# Substitutions in a minibinder against a VanZ like protein

The target is a VanZ like protein from an unclassified Novosphingobium.

Target sequence: MTFVARYHHVIDQIVAACPAPDKFAHTYAGMAIWTTTLALTRKRMGHALPLLMVIILESGNEVLDALYAGRVDIPDTLGDFLATCFWPAILFAVGRAQKR

Starting binder sequence: VKEEFRSAAERLLDKIDELIASPSVSPDVKPALSFFAAPIRALLNTIEDDDDDDDDDDGSGGPGDDIVLAALIAYLQMIEDAIDEELEEAKSQ

Folding the sequences together gives this model.
Amino acid sequence: MTFVARYHHVIDQIVAACPAPDKFAHTYAGMAIWTTTLALTRKRMGHALPLLMVIILESGNEVLDALYAGRVDIPDTLGDFLATCFWPAILFAVGRAQKR
Amino acid sequence: VKEEFRSAAERLLDKIDELIASPSVSPDVKPALSFFAAPIRALLNTIEDDDDDDDDDDGSGGPGDDIVLAALIAYLQMIEDAIDEELEEAKSQ
């Protein structure tokens, strides 16, 4: 197997390990909300406001989903929440640890 | 704008508390309502802290902070309107 063939095989495995497209959309939205809030308010990364914005908007979306469905789909809701909030929470924690 | 956010948030939180306590509201929806209320309370507490406008000494910070709060007020109003619509549906049963 050539290097190029092995390289593409590894990339294919990484792609196969990626979350479902709807979970990725939540991750993207969470980072977009966090970044936009940070940029507009000029807060430091360790400030709670950008993270709180992400959490509020995601949890409000889950209320709308629950109202539409008449119930909460617990596995899907937790997956969406974690996908949305994961990286904003990590960046918040990093900002706090660096006193930024 | 902070006063408007406080008013909208407190009104929405009171409504959420009523719904969670109500036996006529489906228990299958109540976890989403509880989960939504928690970060709103956290933000209200942050706004009431004495360090709520500490990023700007020259008064130029208001536009960005006001934009974010205004967007959030509109979002909370949208959620409240959706909840009110569901409550009116239930009353007509």

All structures and changes in binding described here are computed predictions, not measurements.

## 1. Position 68

Substituting V to R at position 68 is predicted to destabilize the complex severely, and the starting design remains the incumbent. Binder V68 rests against target L40, T41 and M53, whereas the arginine variant cannot be placed reliably. A long, charged side chain probably fits this largely nonpolar patch poorly.

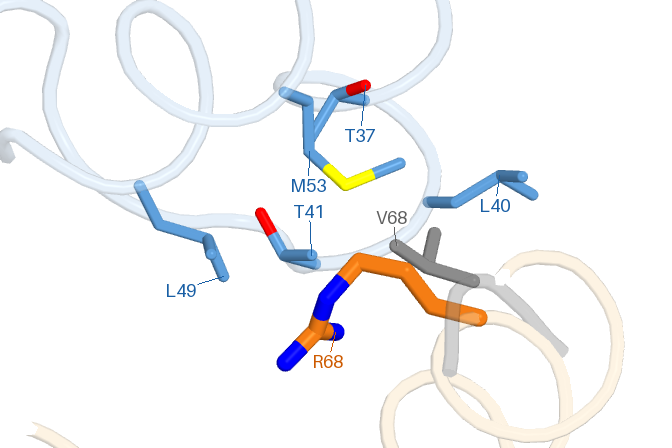
V to R at position 68 near target L40, T41 and M53, with the old side chain gray, the new one orange and target residues blue. Dashes in these pictures mark polar contacts in a single prediction; the description keeps to bonds found in a majority of the models.

## 2. Position 86

With E to K at position 86, computed binding is essentially unchanged, and the incumbent stays. Both side chains touch target L67, which has no charge to distinguish them.

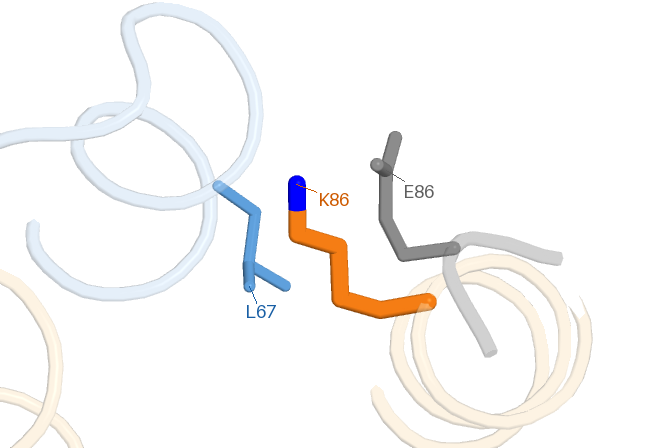
E to K at position 86 beside target L67.

## 3. Positions 29 and 35

Combining V to Y at position 29 with F to M at position 35 leaves expected affinity about the same, so neither is kept. Binder Y29 adds target L67 to valine's contacts with A66 and G70. Binder M35 retains target F81 and also reaches T77. The extra contacts bring no evident benefit.

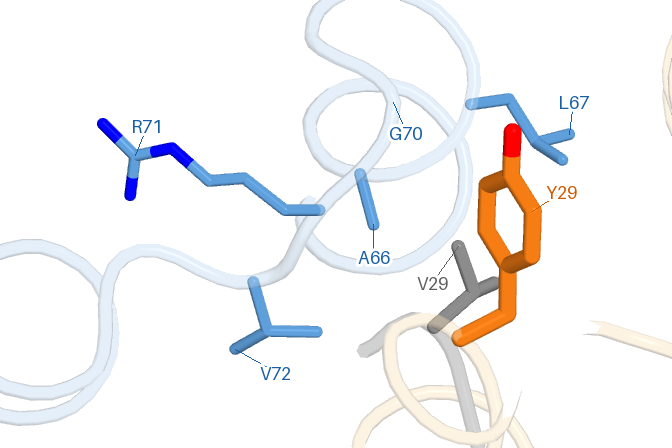
V to Y at position 29 near target A66, L67 and G70.

## 4. Positions 35 and 50

F to K at position 35, together with D to E at position 50, is predicted to stabilize the complex, and this variant becomes the incumbent. Binder K35 keeps phenylalanine's contact with target F81 and adds a salt bridge to target E62. Lysine's hydrocarbon stem and charged tip plausibly suit these two neighbors. Binder E50 hydrogen-bonds to target H47, where the shorter aspartate had no lasting contact. Either substitution could supply the gain.

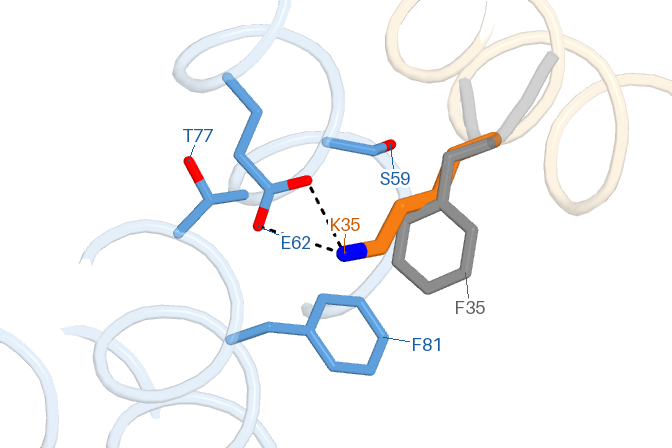
F to K at position 35 with target S59, E62 and F81.

## 5. Position 10

E to N at position 10 makes no appreciable difference to the modelled interaction and is not adopted. Neither residue, on the binder's first helix, contacts the target consistently.

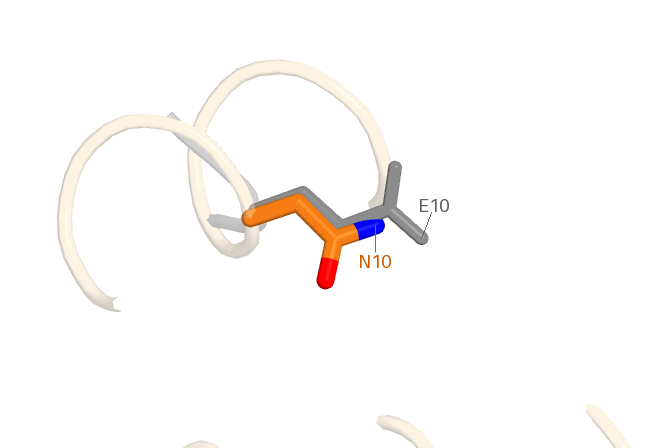
E to N at position 10, with no target residue close enough to draw.

## 6. Positions 36 and 39

Pairing F to Q at position 36 with P to E at position 39 is expected to reduce affinity sharply, so the incumbent stands. Binder F36 covers target I56, S59, G60 and V63. Glutamine loses I56 but hydrogen-bonds to the G60 backbone. Binder E39 keeps proline's contacts with target I55 and I56 and bonds to S59. The new hydrogen bonds probably cannot repay the cost of placing polar groups on a mostly hydrophobic surface, although the two effects are not separated.

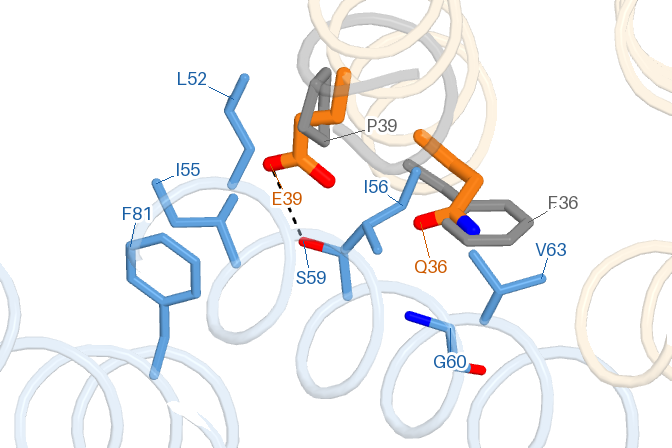
F to Q at position 36 and P to E at position 39 along target I55, I56, S59, G60 and V63.

## 7. Position 86

Computed binding holds steady with E to A at position 86, and glutamate is retained. Even alanine touches target L67, suggesting that this contact needs neither length nor charge.

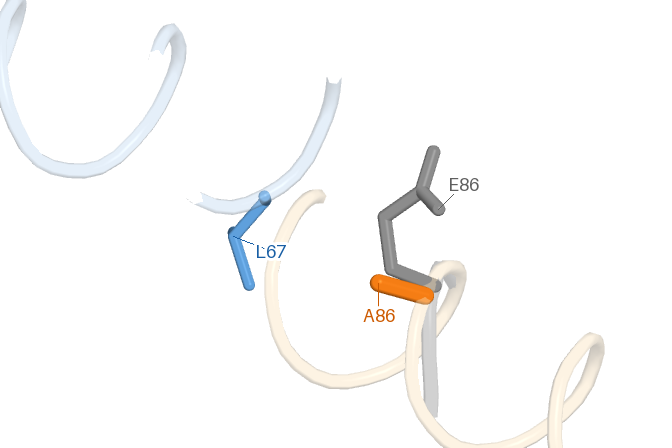
E to A at position 86 next to target L67.

## 8. Positions 26, 28, 29 and 64

This variant carries S to Y at position 26, D to L at position 28, V to Q at position 29 and G to Y at position 64. The modelled interaction gets weaker, and all are discarded. Binder L28 loses aspartate's contact with target R71 and its backbone hydrogen bond to V72. Binder Q29 adds bonds to the target backbone at A66 and G70, Y64 settles against target L40, and Y26, like serine, only grazes target G70. A looser hold on the target's R71–V72 loop is one possible cause.

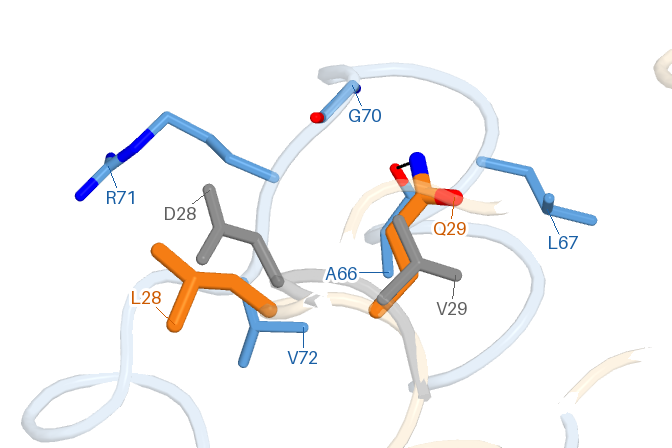
V to Q at position 29 and D to L at position 28 near target A66, G70, R71 and V72.

## 9. Positions 39, 61, 75 and 83

The substitutions are P to A at position 39, G to E at position 61, Y to F at position 75 and I to V at position 83. Together they are expected to enhance affinity, and they form the new incumbent. Binder F75 gives up tyrosine's hydrogen bonds to the target backbone at L57 and N61, but keeps its contacts with L57 and G60 and adds I56. A fully nonpolar ring may suit this surface better, though it is not tested alone.

Binder A39 preserves proline's contacts with target I55 and I56, and position 61 still makes no stable contact. Binder V83 only skims target L67, where isoleucine met both V63 and L67.

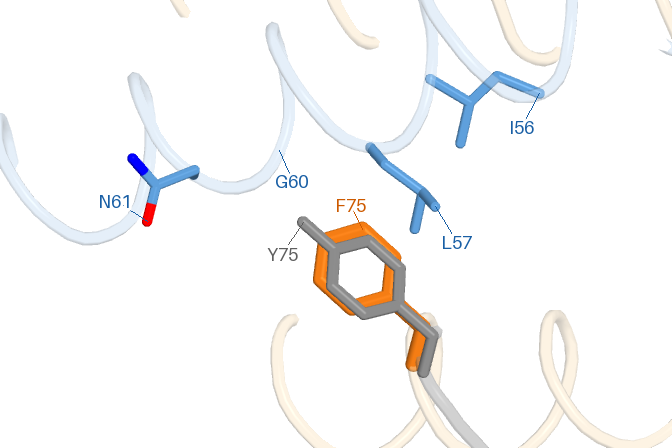
Y to F at position 75 among target I56, L57, G60 and N61.

## 10. Positions 28 and 39

D to E at position 28 plus A to S at position 39 has a neutral predicted effect, leaving the incumbent in place. Binder E28 reproduces aspartate's contacts with target R71 and V72. Binder S39 stays against target I56 and trades I55 for a hydrogen bond to S59, so a small polar residue seems tolerable here.

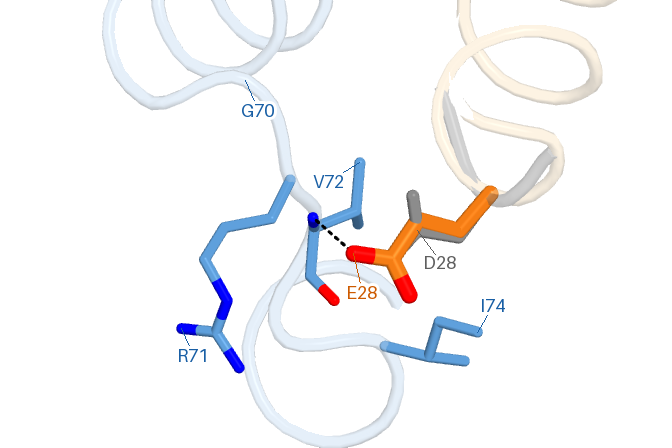
D to E at position 28 by target R71 and V72.

## 11. Position 1

With V to M at position 1, computed binding goes up, and the variant takes over as incumbent. Neither residue has a persistent target contact. Elsewhere, binder L43 gains target L49, while binder D65 loses a salt bridge to target K43. These indirect shifts do not clearly explain the gain.

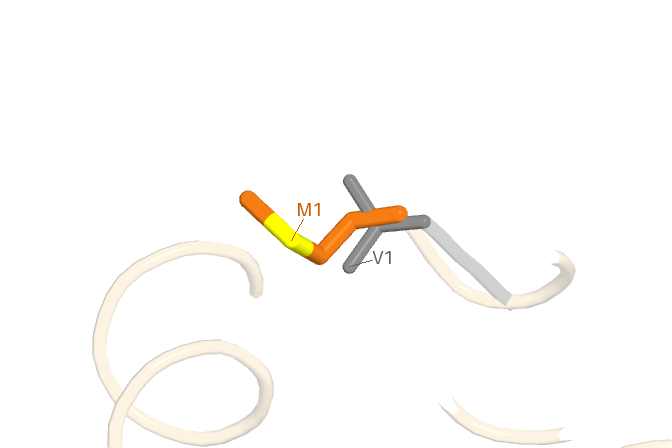
V to M at position 1, with no target residue near enough to show.

## 12. Positions 28 and 36

D to T at position 28 with F to Y at position 36 is predicted to destabilize the complex, and both are dropped. Binder T28 keeps the contact with target V72 and adds a hydrogen bond to its backbone. Binder Y36 covers the same target residues as phenylalanine, but brings a hydroxyl to a mostly nonpolar site. Binder A42 and L43 also lose target L52 and L49, respectively. This variant cannot assign the loss to either substitution.

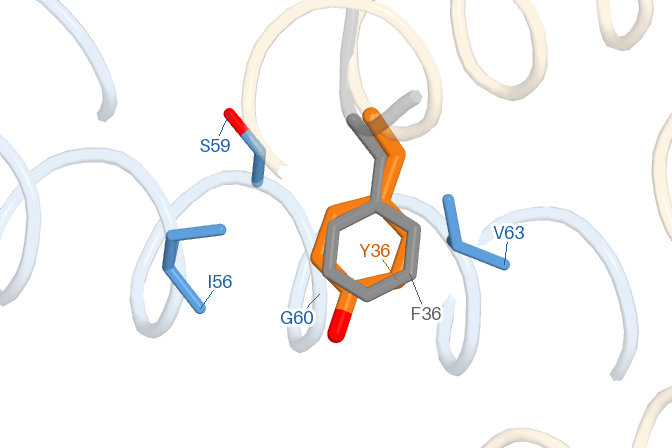
F to Y at position 36 over target I56, S59, G60 and V63.

## 13. Positions 29 and 57

Expected affinity hardly moves with V to I at position 29 and D to M at position 57, so the incumbent holds. Binder I29 meets target A66 and R71 just as valine does. In a binder loop, M57 brushes target R44, where aspartate had no regular partner.

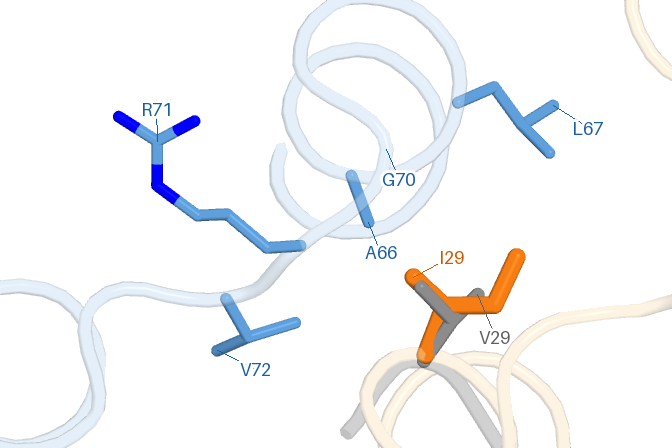
V to I at position 29 near target A66 and R71.

## 14. Position 36

On its own, F to Y at position 36 makes the modelled interaction weaker and is rejected. Either ring contacts target I56, S59, G60 and V63, but tyrosine's hydroxyl finds no hydrogen-bond partner on the target. Its polarity or bulk may disturb the fit, as binder K35 loses target S59 and binder A42 loses target L52. This substitution could account for the result of variant 12.

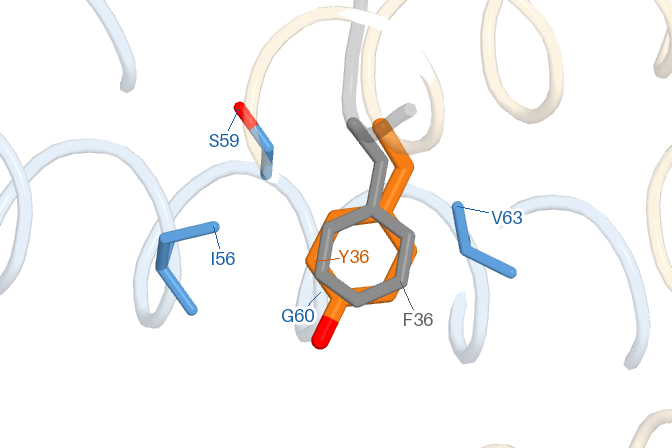
F to Y at position 36 facing target I56, S59, G60 and V63.

## 15. Positions 32 and 75

Computed binding goes down with A to K at position 32 and F to Y at position 75, and the incumbent is unchanged. Binder K32 reaches target E62 and T77 without forming a salt bridge, whereas alanine lightly touched V63. Binder Y75 hydrogen-bonds to target L57 and N61 but loses I56. This agrees with the preference for phenylalanine suggested by variant 9, although K32 may contribute.

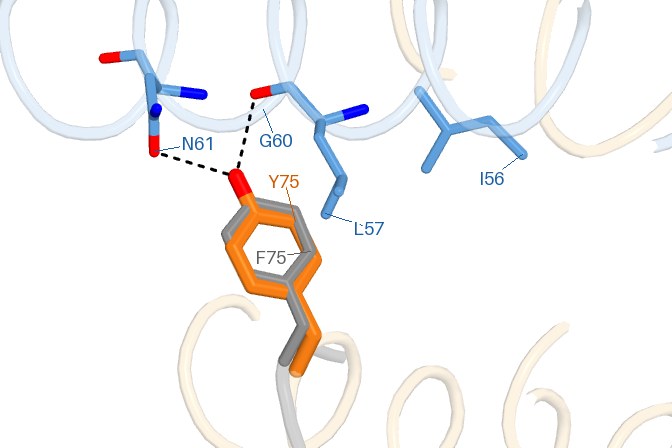
F to Y at position 75 with target I56, L57, G60 and N61.

## 16. Positions 29, 65, 75 and 86

This variant combines V to F at position 29, D to N at position 65, F to M at position 75 and E to Q at position 86. It is expected to reduce affinity and is set aside. Binder F29 keeps target A66 but exchanges R71 for L67 and V72. Binder N65 remains marginal to the interface, and Q86 adds a hydrogen bond to the target L67 backbone. Binder M75 keeps phenylalanine's partners, but F36 loses target I56. Replacing a rigid ring with a flexible chain may loosen this region, though no cause is isolated.

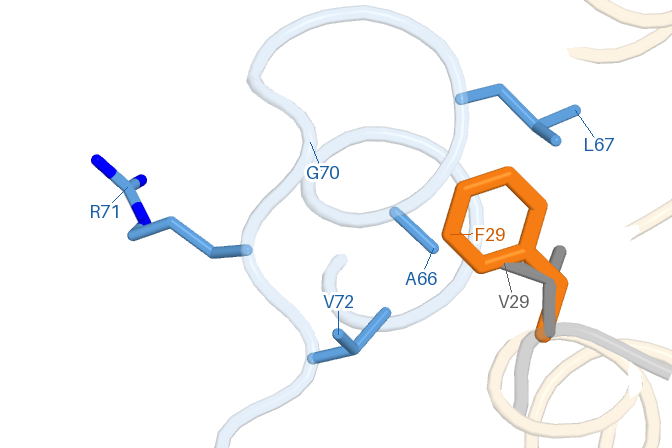
V to F at position 29 near target A66, L67, R71 and V72.

## 17. Positions 29, 46, 51 and 68

Here the changes are V to A at position 29, T to K at position 46, D to Y at position 51 and V to A at position 68. The modelled interaction weakens, and none is carried forward. Binder V68 contacted target T37, L40, T41 and M53, while alanine just reaches T41 and M53. Binder A29 likewise retreats from target A66 and R71. Binder K46 leans on target A48, which threonine only skimmed, and position 51 stays unengaged. Lost packing at the two valines is a plausible explanation.

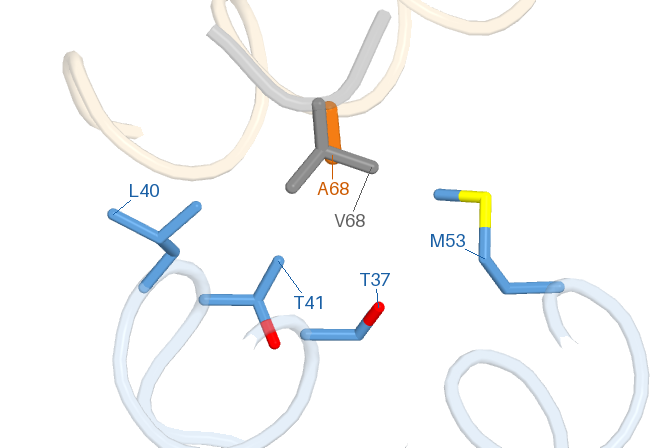
V to A at position 68 by target T37, L40, T41 and M53.

## 18. Positions 26, 51, 64 and 79

S to Y at position 26, D to E at position 51, G to S at position 64 and I to E at position 79 are jointly predicted to destabilize the complex, so the incumbent remains. Binder Y26 and S64 make firmer contact with target G70 and L40, respectively, and E51 has no steady partner. Binder E79 keeps isoleucine's contacts with target G60 and L64, but puts a charge against nonpolar surface. That mismatch may contribute, as may binder V68 losing target T37 and M53.

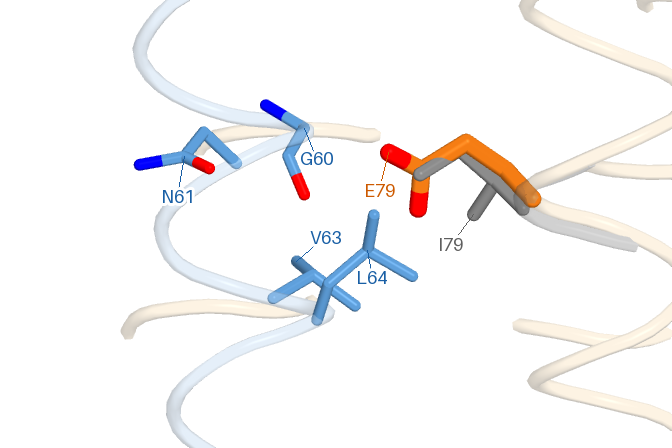
I to E at position 79 near target G60 and L64.

## The overall best design

Variant 11 is the best design, with a confidently modelled interface and much stronger predicted binding than the start. It carries the substitutions from variants 4, 9 and 11: binder M1, K35, A39, E50, E61, F75 and V83.

Final binder sequence: MKEEFRSAAERLLDKIDELIASPSVSPDVKPALSKFAAAIRALLNTIEDEDDDDDDDDGSEGPGDDIVLAALIAFLQMIEDAVDEELEEAKSQ

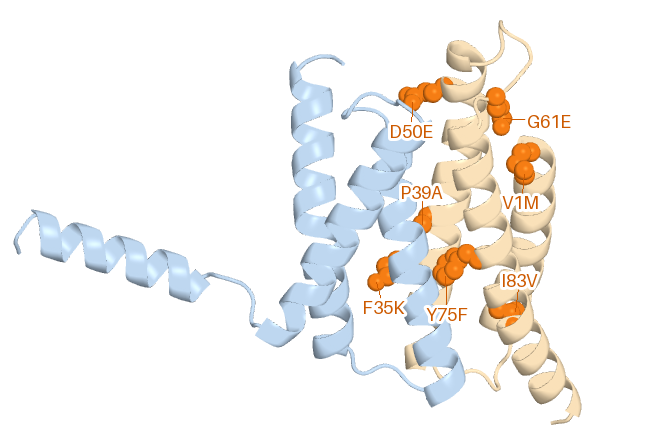
The final complex, with the target pale blue, the binder pale orange and side chains that differ from the start as orange spheres.

## What the predictions favor

The predictions favor nonpolar side chains on the binder's second and third helices, set against the target's helical surface from L49 to L67. Phenylalanine is preferred at position 36, over target I56, S59, G60 and V63, and probably at position 75, over I56, L57 and G60. Valine suits position 68, against target T37, L40, T41 and M53. Binder L33, A42, L43, L72 and I79 complete the hydrophobic face, with a small residue at position 39.

At the edge, lysine at position 35 appears well matched to target E62 and F81, although its benefit is not isolated. Positions 29 and 86 tolerate several side chains.

The clearest things to avoid are arginine at position 68 and tyrosine at position 36. Combined variants also caution against glutamine at 36, glutamate at 39 or 79, and alanine at 68. Across these predictions, new hydrogen bonds do not reliably compensate for lost nonpolar fit.